# A minibinder for YffB, side chain by side chain

Our target was the protein YffB from Gammaproteobacteria: MTTTLYGIKNCDTVKKARKWLEENTIDYTFHDFRVDGINADMITGWLQQQPVEKLVNKRSTTWKQLSDDDKNNLSDTSAISLCVAHETLVKRPVLDHNGDIHLGFKAADYTAIFGK

Our starting design was a 68-residue minibinder: GEYSEEDEKLIDKVLDEILEILKRRGAGDKEAIYEVEMIMDQFMETLEERGLEEAERRFMRRVKRKFQ

Let's look at the site. The binder's first helix lay along the target stretch from Arg59 to Gln65. Its second helix met that stretch at Thr61, reached target Arg34 and Thr88, and ran past the target's loop and helix from Ile8 to Lys16.

Every structure and binding outcome here was computed, and nothing was measured. A script made each variant from the best design so far, and all mutations were in the binder.

## The acidic residues and their neighbors

We begin with Asp12Leu and Glu49Gln, which together were predicted to be highly detrimental to binding relative to the starting design. Binder Asp12, in the first helix, had only grazed target Lys64, as Glu49, in the second, had grazed target Lys16. Yet the variant could not be placed reliably on the target. Removing negative charge near those lysines may have mattered, but such faint contacts hardly explained the loss.

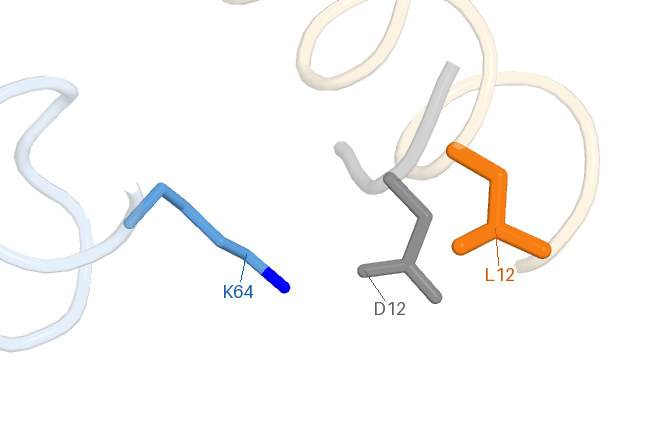
Asp12Leu near target Lys64, overlaid on the earlier pose, with the old side chain gray, the new one orange and the target blue. Here and below, any dashes link polar atoms that lie close in one sampled model; only those that persist from model to model count as bonds in the text.

The binder with Leu22His and Glu37Gln was expected to underperform the starting design badly, and its position on the target became uncertain. Leu22 had sat at the fringe, near target Thr61 and Gln65. Glu37, in the second helix, had nestled against target Ser60 and Thr88 and hydrogen-bonded to the backbone and side chains of Thr61 and Thr62. A carboxylate suits such a cluster of donors better than an amide does, though either mutation could have caused the loss.

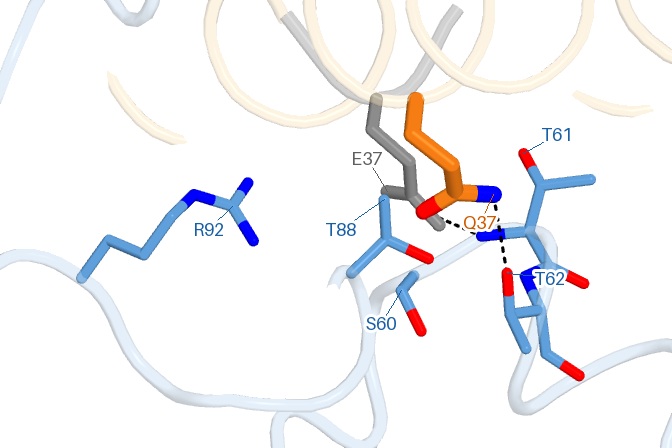
Glu37Gln among target Ser60, Thr61, Thr62, Thr88 and Arg92.

Next came Tyr34Arg with Met38Glu, and the predicted hold was far looser. In the second helix, Tyr34 had rested against target Ile8, Arg34 and Thr88 and hydrogen-bonded to Glu87, while Met38 had covered target Ile8, Asn10 and Cys11. With both replaced, no dependable complex emerged. Charged groups were plausibly a poor match for this partly nonpolar patch.

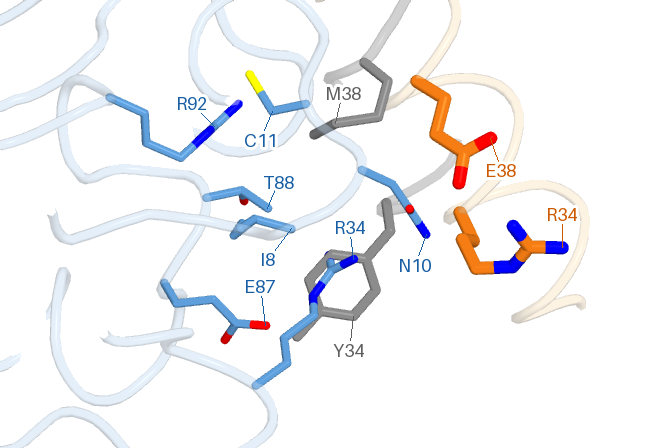
Tyr34Arg and Met38Glu with target residues including Ile8, Asn10, Cys11 and Arg34.

Glu49Asp made computed binding little different. The shorter acid traded a passing contact with target Lys16 for a salt bridge to Lys106, and binder Glu45 gained a hydrogen bond to target Thr13. Exposed polar contacts compete with water, which may be why these brought no clear benefit. The mutation was not kept.

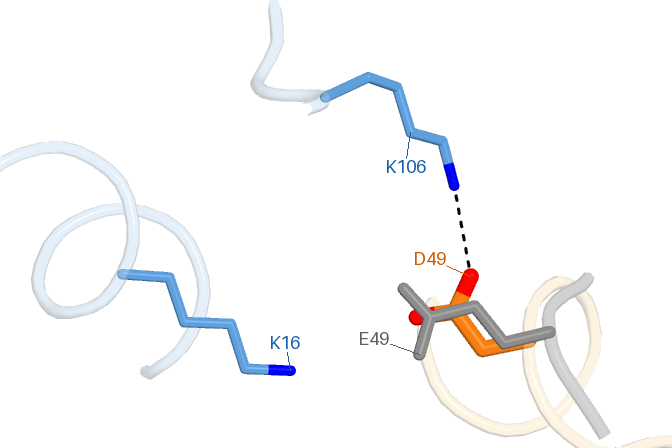
Glu49Asp with target Lys16 and Lys106.

Asp41Ala with Glu45Arg was predicted to be very damaging to binding. These second-helix acids had formed salt bridges with target Arg92 and Lys16, respectively, and the variant found no convincing placement. Removing one charge and reversing the other probably spoiled that pairing, though we could not separate their effects.

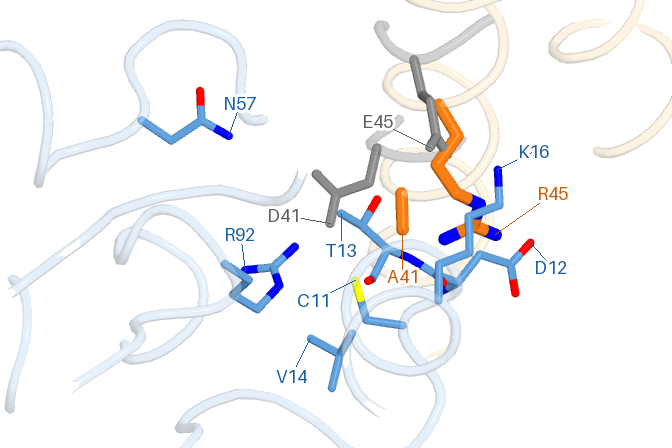
Asp41Ala and Glu45Arg overlaid on the earlier pose, with target residues including Asp12, Thr13, Lys16 and Arg92.

## Around target Arg59 and Lys64

The binder with Leu22Gln alone was expected to fall far short of the starting design. Leu22 had only brushed target Thr61 and Gln65, so its contacts did not explain why the complex became uncertain. Perhaps this first-helix leucine supported the binder's own fold. That would also fit the earlier histidine variant, and it cautioned against blaming that result on Glu37Gln.

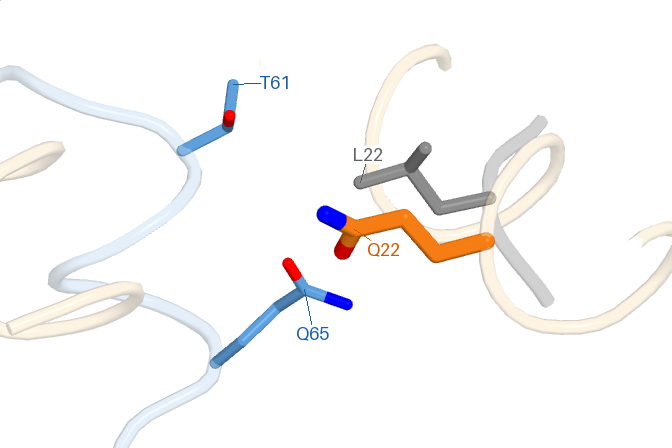
Leu22Gln overlaid on the earlier pose beside target Thr61 and Gln65.

The next mutation was Leu15Gln, and the modelled hold became tighter. Leucine had leaned from the first helix onto target Thr61 and Lys64. Glutamine stayed against Lys64 and hydrogen-bonded both to it and to the backbone of target Arg59, although binder Glu37 lost its bond to the Thr61 side chain. An amide can both donate and accept hydrogen bonds, which apparently suited this polar spot. This became the best design so far.

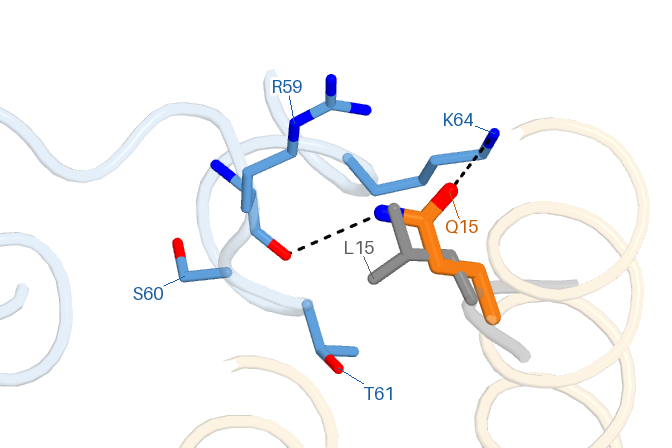
Leu15Gln with target Arg59, Ser60, Thr61 and Lys64.

Ile11Arg with Glu45Tyr made predicted binding weaker. Ile11 had scarcely reached target Arg59, whereas arginine lay against it and bonded to its backbone. Tyr45 still touched target Lys16, but without the salt bridge. Elsewhere, binder Asp16 paired with target Lys64, Gln15 switched a hydrogen bond from Lys64 to Thr61, and binder Ile18 and Tyr34 lost contacts. The losses seemingly outweighed the gains, and the pair was dropped.

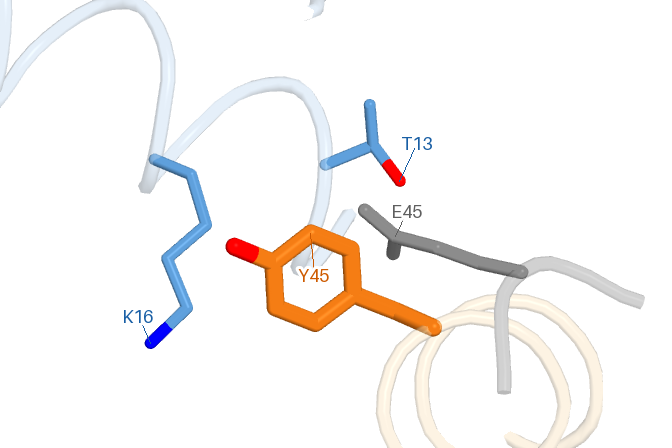
Glu45Tyr with target Thr13 and Lys16.

Met40Leu was predicted to be roughly neutral relative to the best design so far. This second-helix methionine had skimmed target Arg59 and Thr61. Leucine settled against Ser60, while binder Gln15 lost contact with target Lys64. Those changes may have cancelled out, and the variant was set aside.

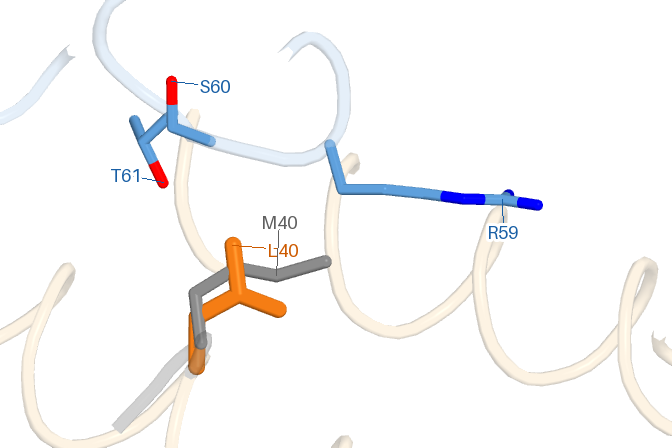
Met40Leu with target Arg59, Ser60 and Thr61.

## Along the binder's second helix

The binder with Ile11Asp, Tyr34Thr and Glu45Tyr was expected to trail the best design so far by a wide margin. It had no well-defined position on the target. Ile11 had made little contact, but Glu45 had paired with target Lys16, and threonine was probably too short to replace a ring spanning target Ile8, Arg34, Glu87 and Thr88. No single mutation could be blamed.

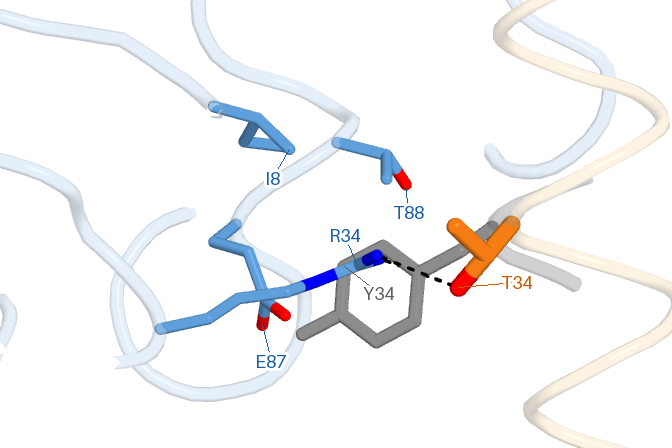
Tyr34Thr with target Ile8, Arg34, Glu87 and Thr88.

Then came Ala27Pro, Gln42Phe and Glu45Val, and the computed hold tightened. Phe42 lay against target Asp12 without glutamine's hydrogen bond. Val45 gave up the salt bridge to target Lys16 but fitted against Asp12, Thr13 and Lys16. Pro27 made no lasting target contact, though it may have stiffened its loop.

The neighbors adjusted too. Binder Asp41 met target Cys11 and bonded to the Asp12 backbone, Tyr34 moved its hydrogen bond from target Glu87 to Asn10, and Gln15 let go of target Lys64. Closer nonpolar contact may have seated the helix better, but the credit belonged to the three mutations together, and all were carried forward.

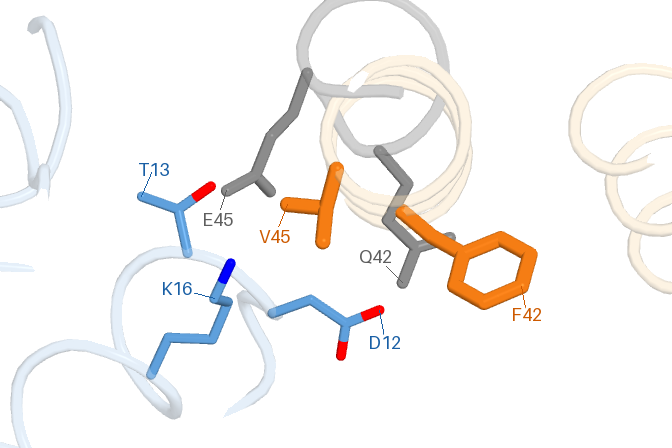
Glu45Val and Gln42Phe with target Asp12, Thr13 and Lys16.

Tyr34Met, Glu37Tyr and Glu49Trp were together predicted to be severely detrimental, leaving no trustworthy complex. Tyr34 had bonded to target Asn10, Glu37 to target Thr61 and Thr62, and Glu49 had by now formed a salt bridge with target Lys16. A bulky ring in place of the closely surrounded Glu37 was one plausible cause among several.

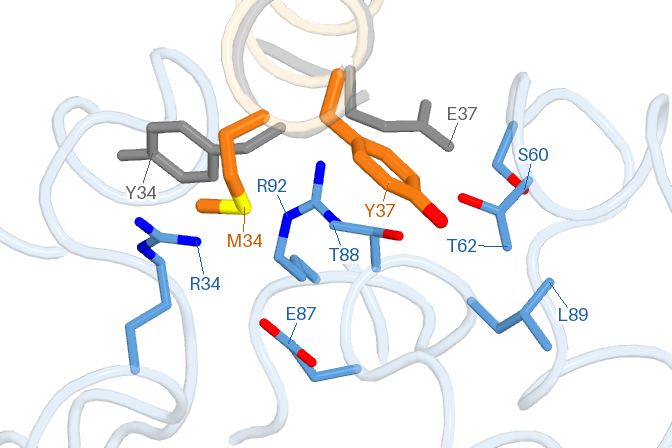
Glu37Tyr and Tyr34Met overlaid on the earlier pose, with target residues including Arg34, Ser60, Thr62 and Thr88.

The binder with Glu49Asp, tried in this new setting, was expected to roughly match the best design so far. Aspartate preserved the salt bridge to target Lys16, and binder Gln15 regained contact with target Lys64. The acid's length seemed to matter little, and glutamate stayed.

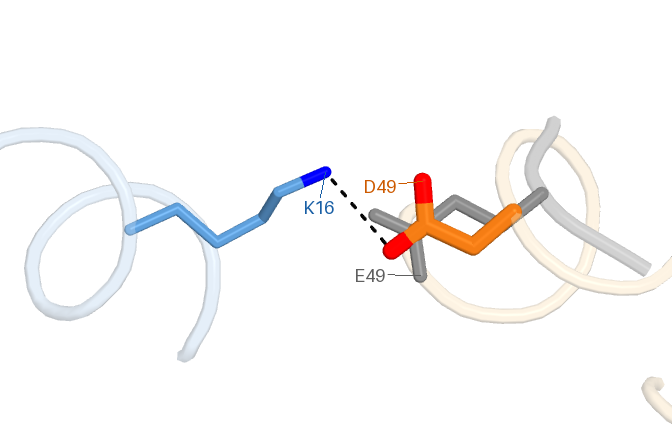
Glu49Asp beside target Lys16.

## Around target Ser60 and Thr61

With Ala32Leu and Met40Leu, the predicted grip was tighter. Leu40 again rested on target Ser60, where methionine had only grazed Arg59. The backbone of binder Pro27 gained a hydrogen bond to target Gln65, and Glu37 recovered its bond to the target Thr61 side chain. Position 32 made no consistent target contact before or after. Since Met40Leu alone had been neutral earlier, Leu32 may have helped from within the binder, but the background had changed too. Both mutations were kept.

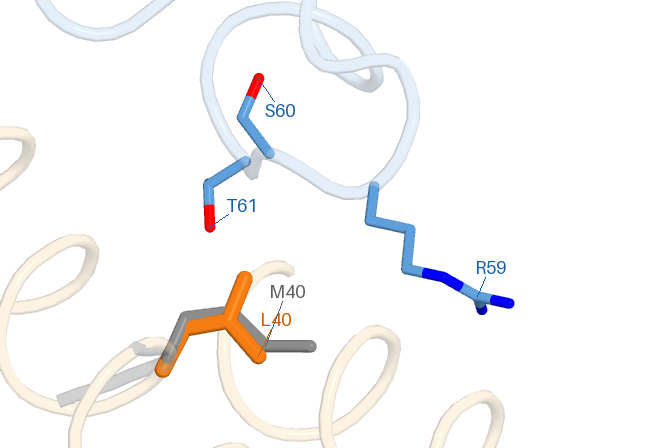
Met40Leu beside target Arg59, Ser60 and Thr61.

Gln15Glu made modelled binding weaker and was discarded. Glutamate formed salt bridges with target Arg59 and Lys64, and binder Leu22 gained contact with Gln65. But the hydrogen bond to the Arg59 backbone disappeared, as did binder Tyr3's contact with Arg59, Leu40's with Ser60 and Glu37's bond to the Thr61 side chain. Glutamate lacks the amide's donor, so it may have bought charge pairing at the expense of fit.

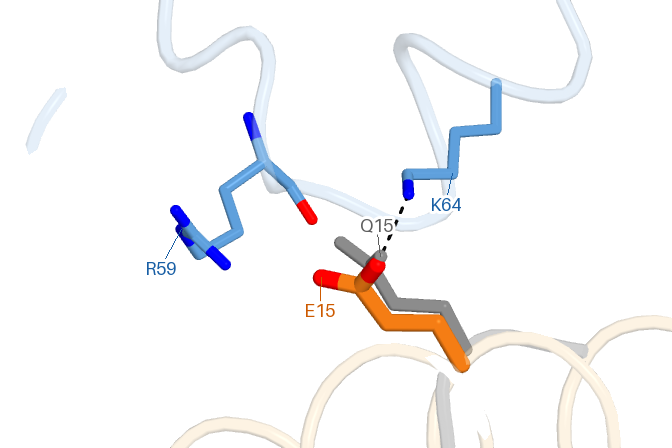
Gln15Glu with target Arg59 and Lys64.

Ile18Leu, Val36Thr and Gln42's replacement changed by Phe42Tyr were together predicted to be about neutral. Leu18 touched target Thr61 as isoleucine had, Thr36 turned valine's nonpolar contact with Thr61 into a hydrogen bond, and binder Leu19 reached it too. Tyr42 kept a ring against target Asp12. These similar shapes apparently preserved the fit, and none was adopted.

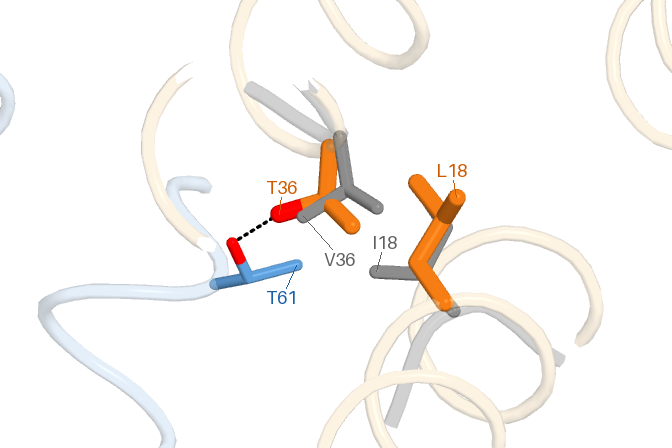
Ile18Leu and Val36Thr around target Thr61.

## Toward target Asp12 and Lys16

The binder with Val36Thr, Phe42Tyr and Glu49Asp was expected to perform about as well as the best design so far. This time Thr36 only brushed target Thr61, while binder Glu37 gained a hydrogen bond to Thr88. Tyr42 stayed against target Asp12, and Asp49 kept the bridge to Lys16. The chemistry was largely conserved, and the earlier design stood.

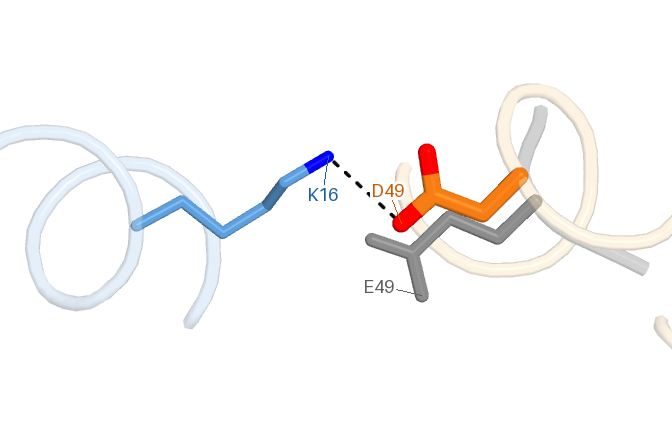
Glu49Asp with target Lys16.

With Asp41Ser and Glu49Ile, the computed hold was far looser, and the binder could not be placed with confidence. Despite the nearby negative charge of target Asp12, binder Asp41 had lain against Cys11 and bonded to the Asp12 and Thr13 backbone and the Thr13 side chain. Serine probably could not sustain that network, but isoleucine also removed Glu49's salt bridge to target Lys16, so the cause remained open.

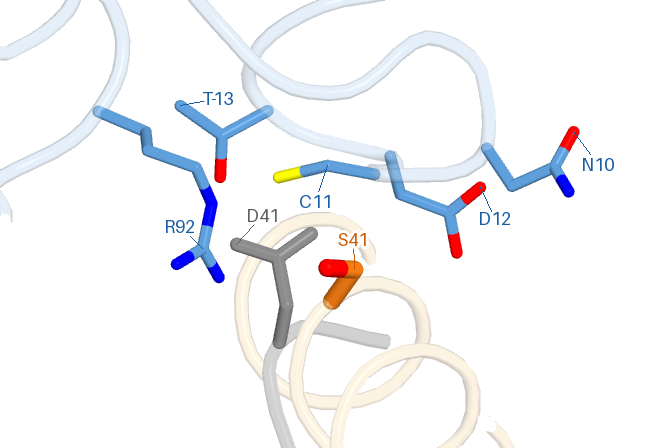
Asp41Ser overlaid on the earlier pose with target Asn10, Cys11, Asp12, Thr13 and Arg92.

## The whole interface

The best design overall carried Leu15Gln, Ala27Pro, Ala32Leu, Met40Leu, Gln42Phe and Glu45Val. It was predicted to bind far better than the start, with a confidently modelled interface.

Its sequence was: GEYSEEDEKLIDKVQDEILEILKRRGPGDKELIYEVEMILDFFMVTLEERGLEEAERRFMRRVKRKFQ

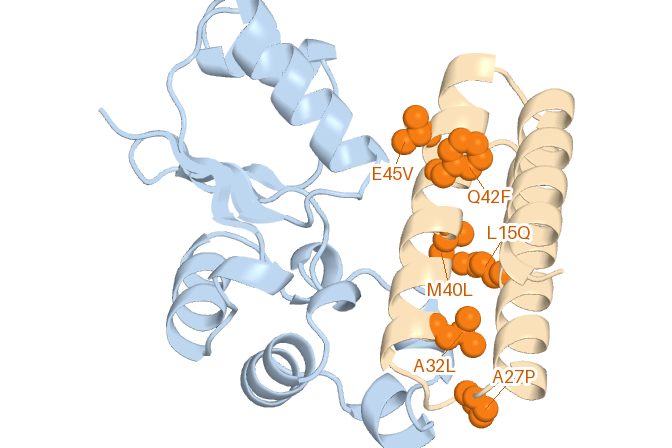
The final complex, with the target pale blue, the binder pale orange and side chains that differ from the start as orange spheres.

So what did this target want? The predictions favored acids at binder positions 37 and 41, facing backbone and threonine donors at target Thr61–Thr62 and Asp12–Thr13, with Tyr34 and Met38 covering the patch around target Ile8. Every variant that altered these positions fared far worse, although none was changed alone.

Around that center, they favored a neutral amide at binder position 15, over leucine or glutamate. Phe42 and Val45 helped as a set with Pro27, as did Leu32 with Leu40. Position 42 also tolerated tyrosine, and position 49 took either acid near target Lys16. Binder Glu8 and Glu31 paired with target Arg59 and Arg34 but were never varied.

The predictions argued against a polar residue in place of binder Leu22 and, less directly, against tyrosine or arginine at 45 or losing the acid at 49. Added salt bridges did not by themselves improve predicted binding. This site seemed to favor side chains that fitted closely and satisfied the target's backbone.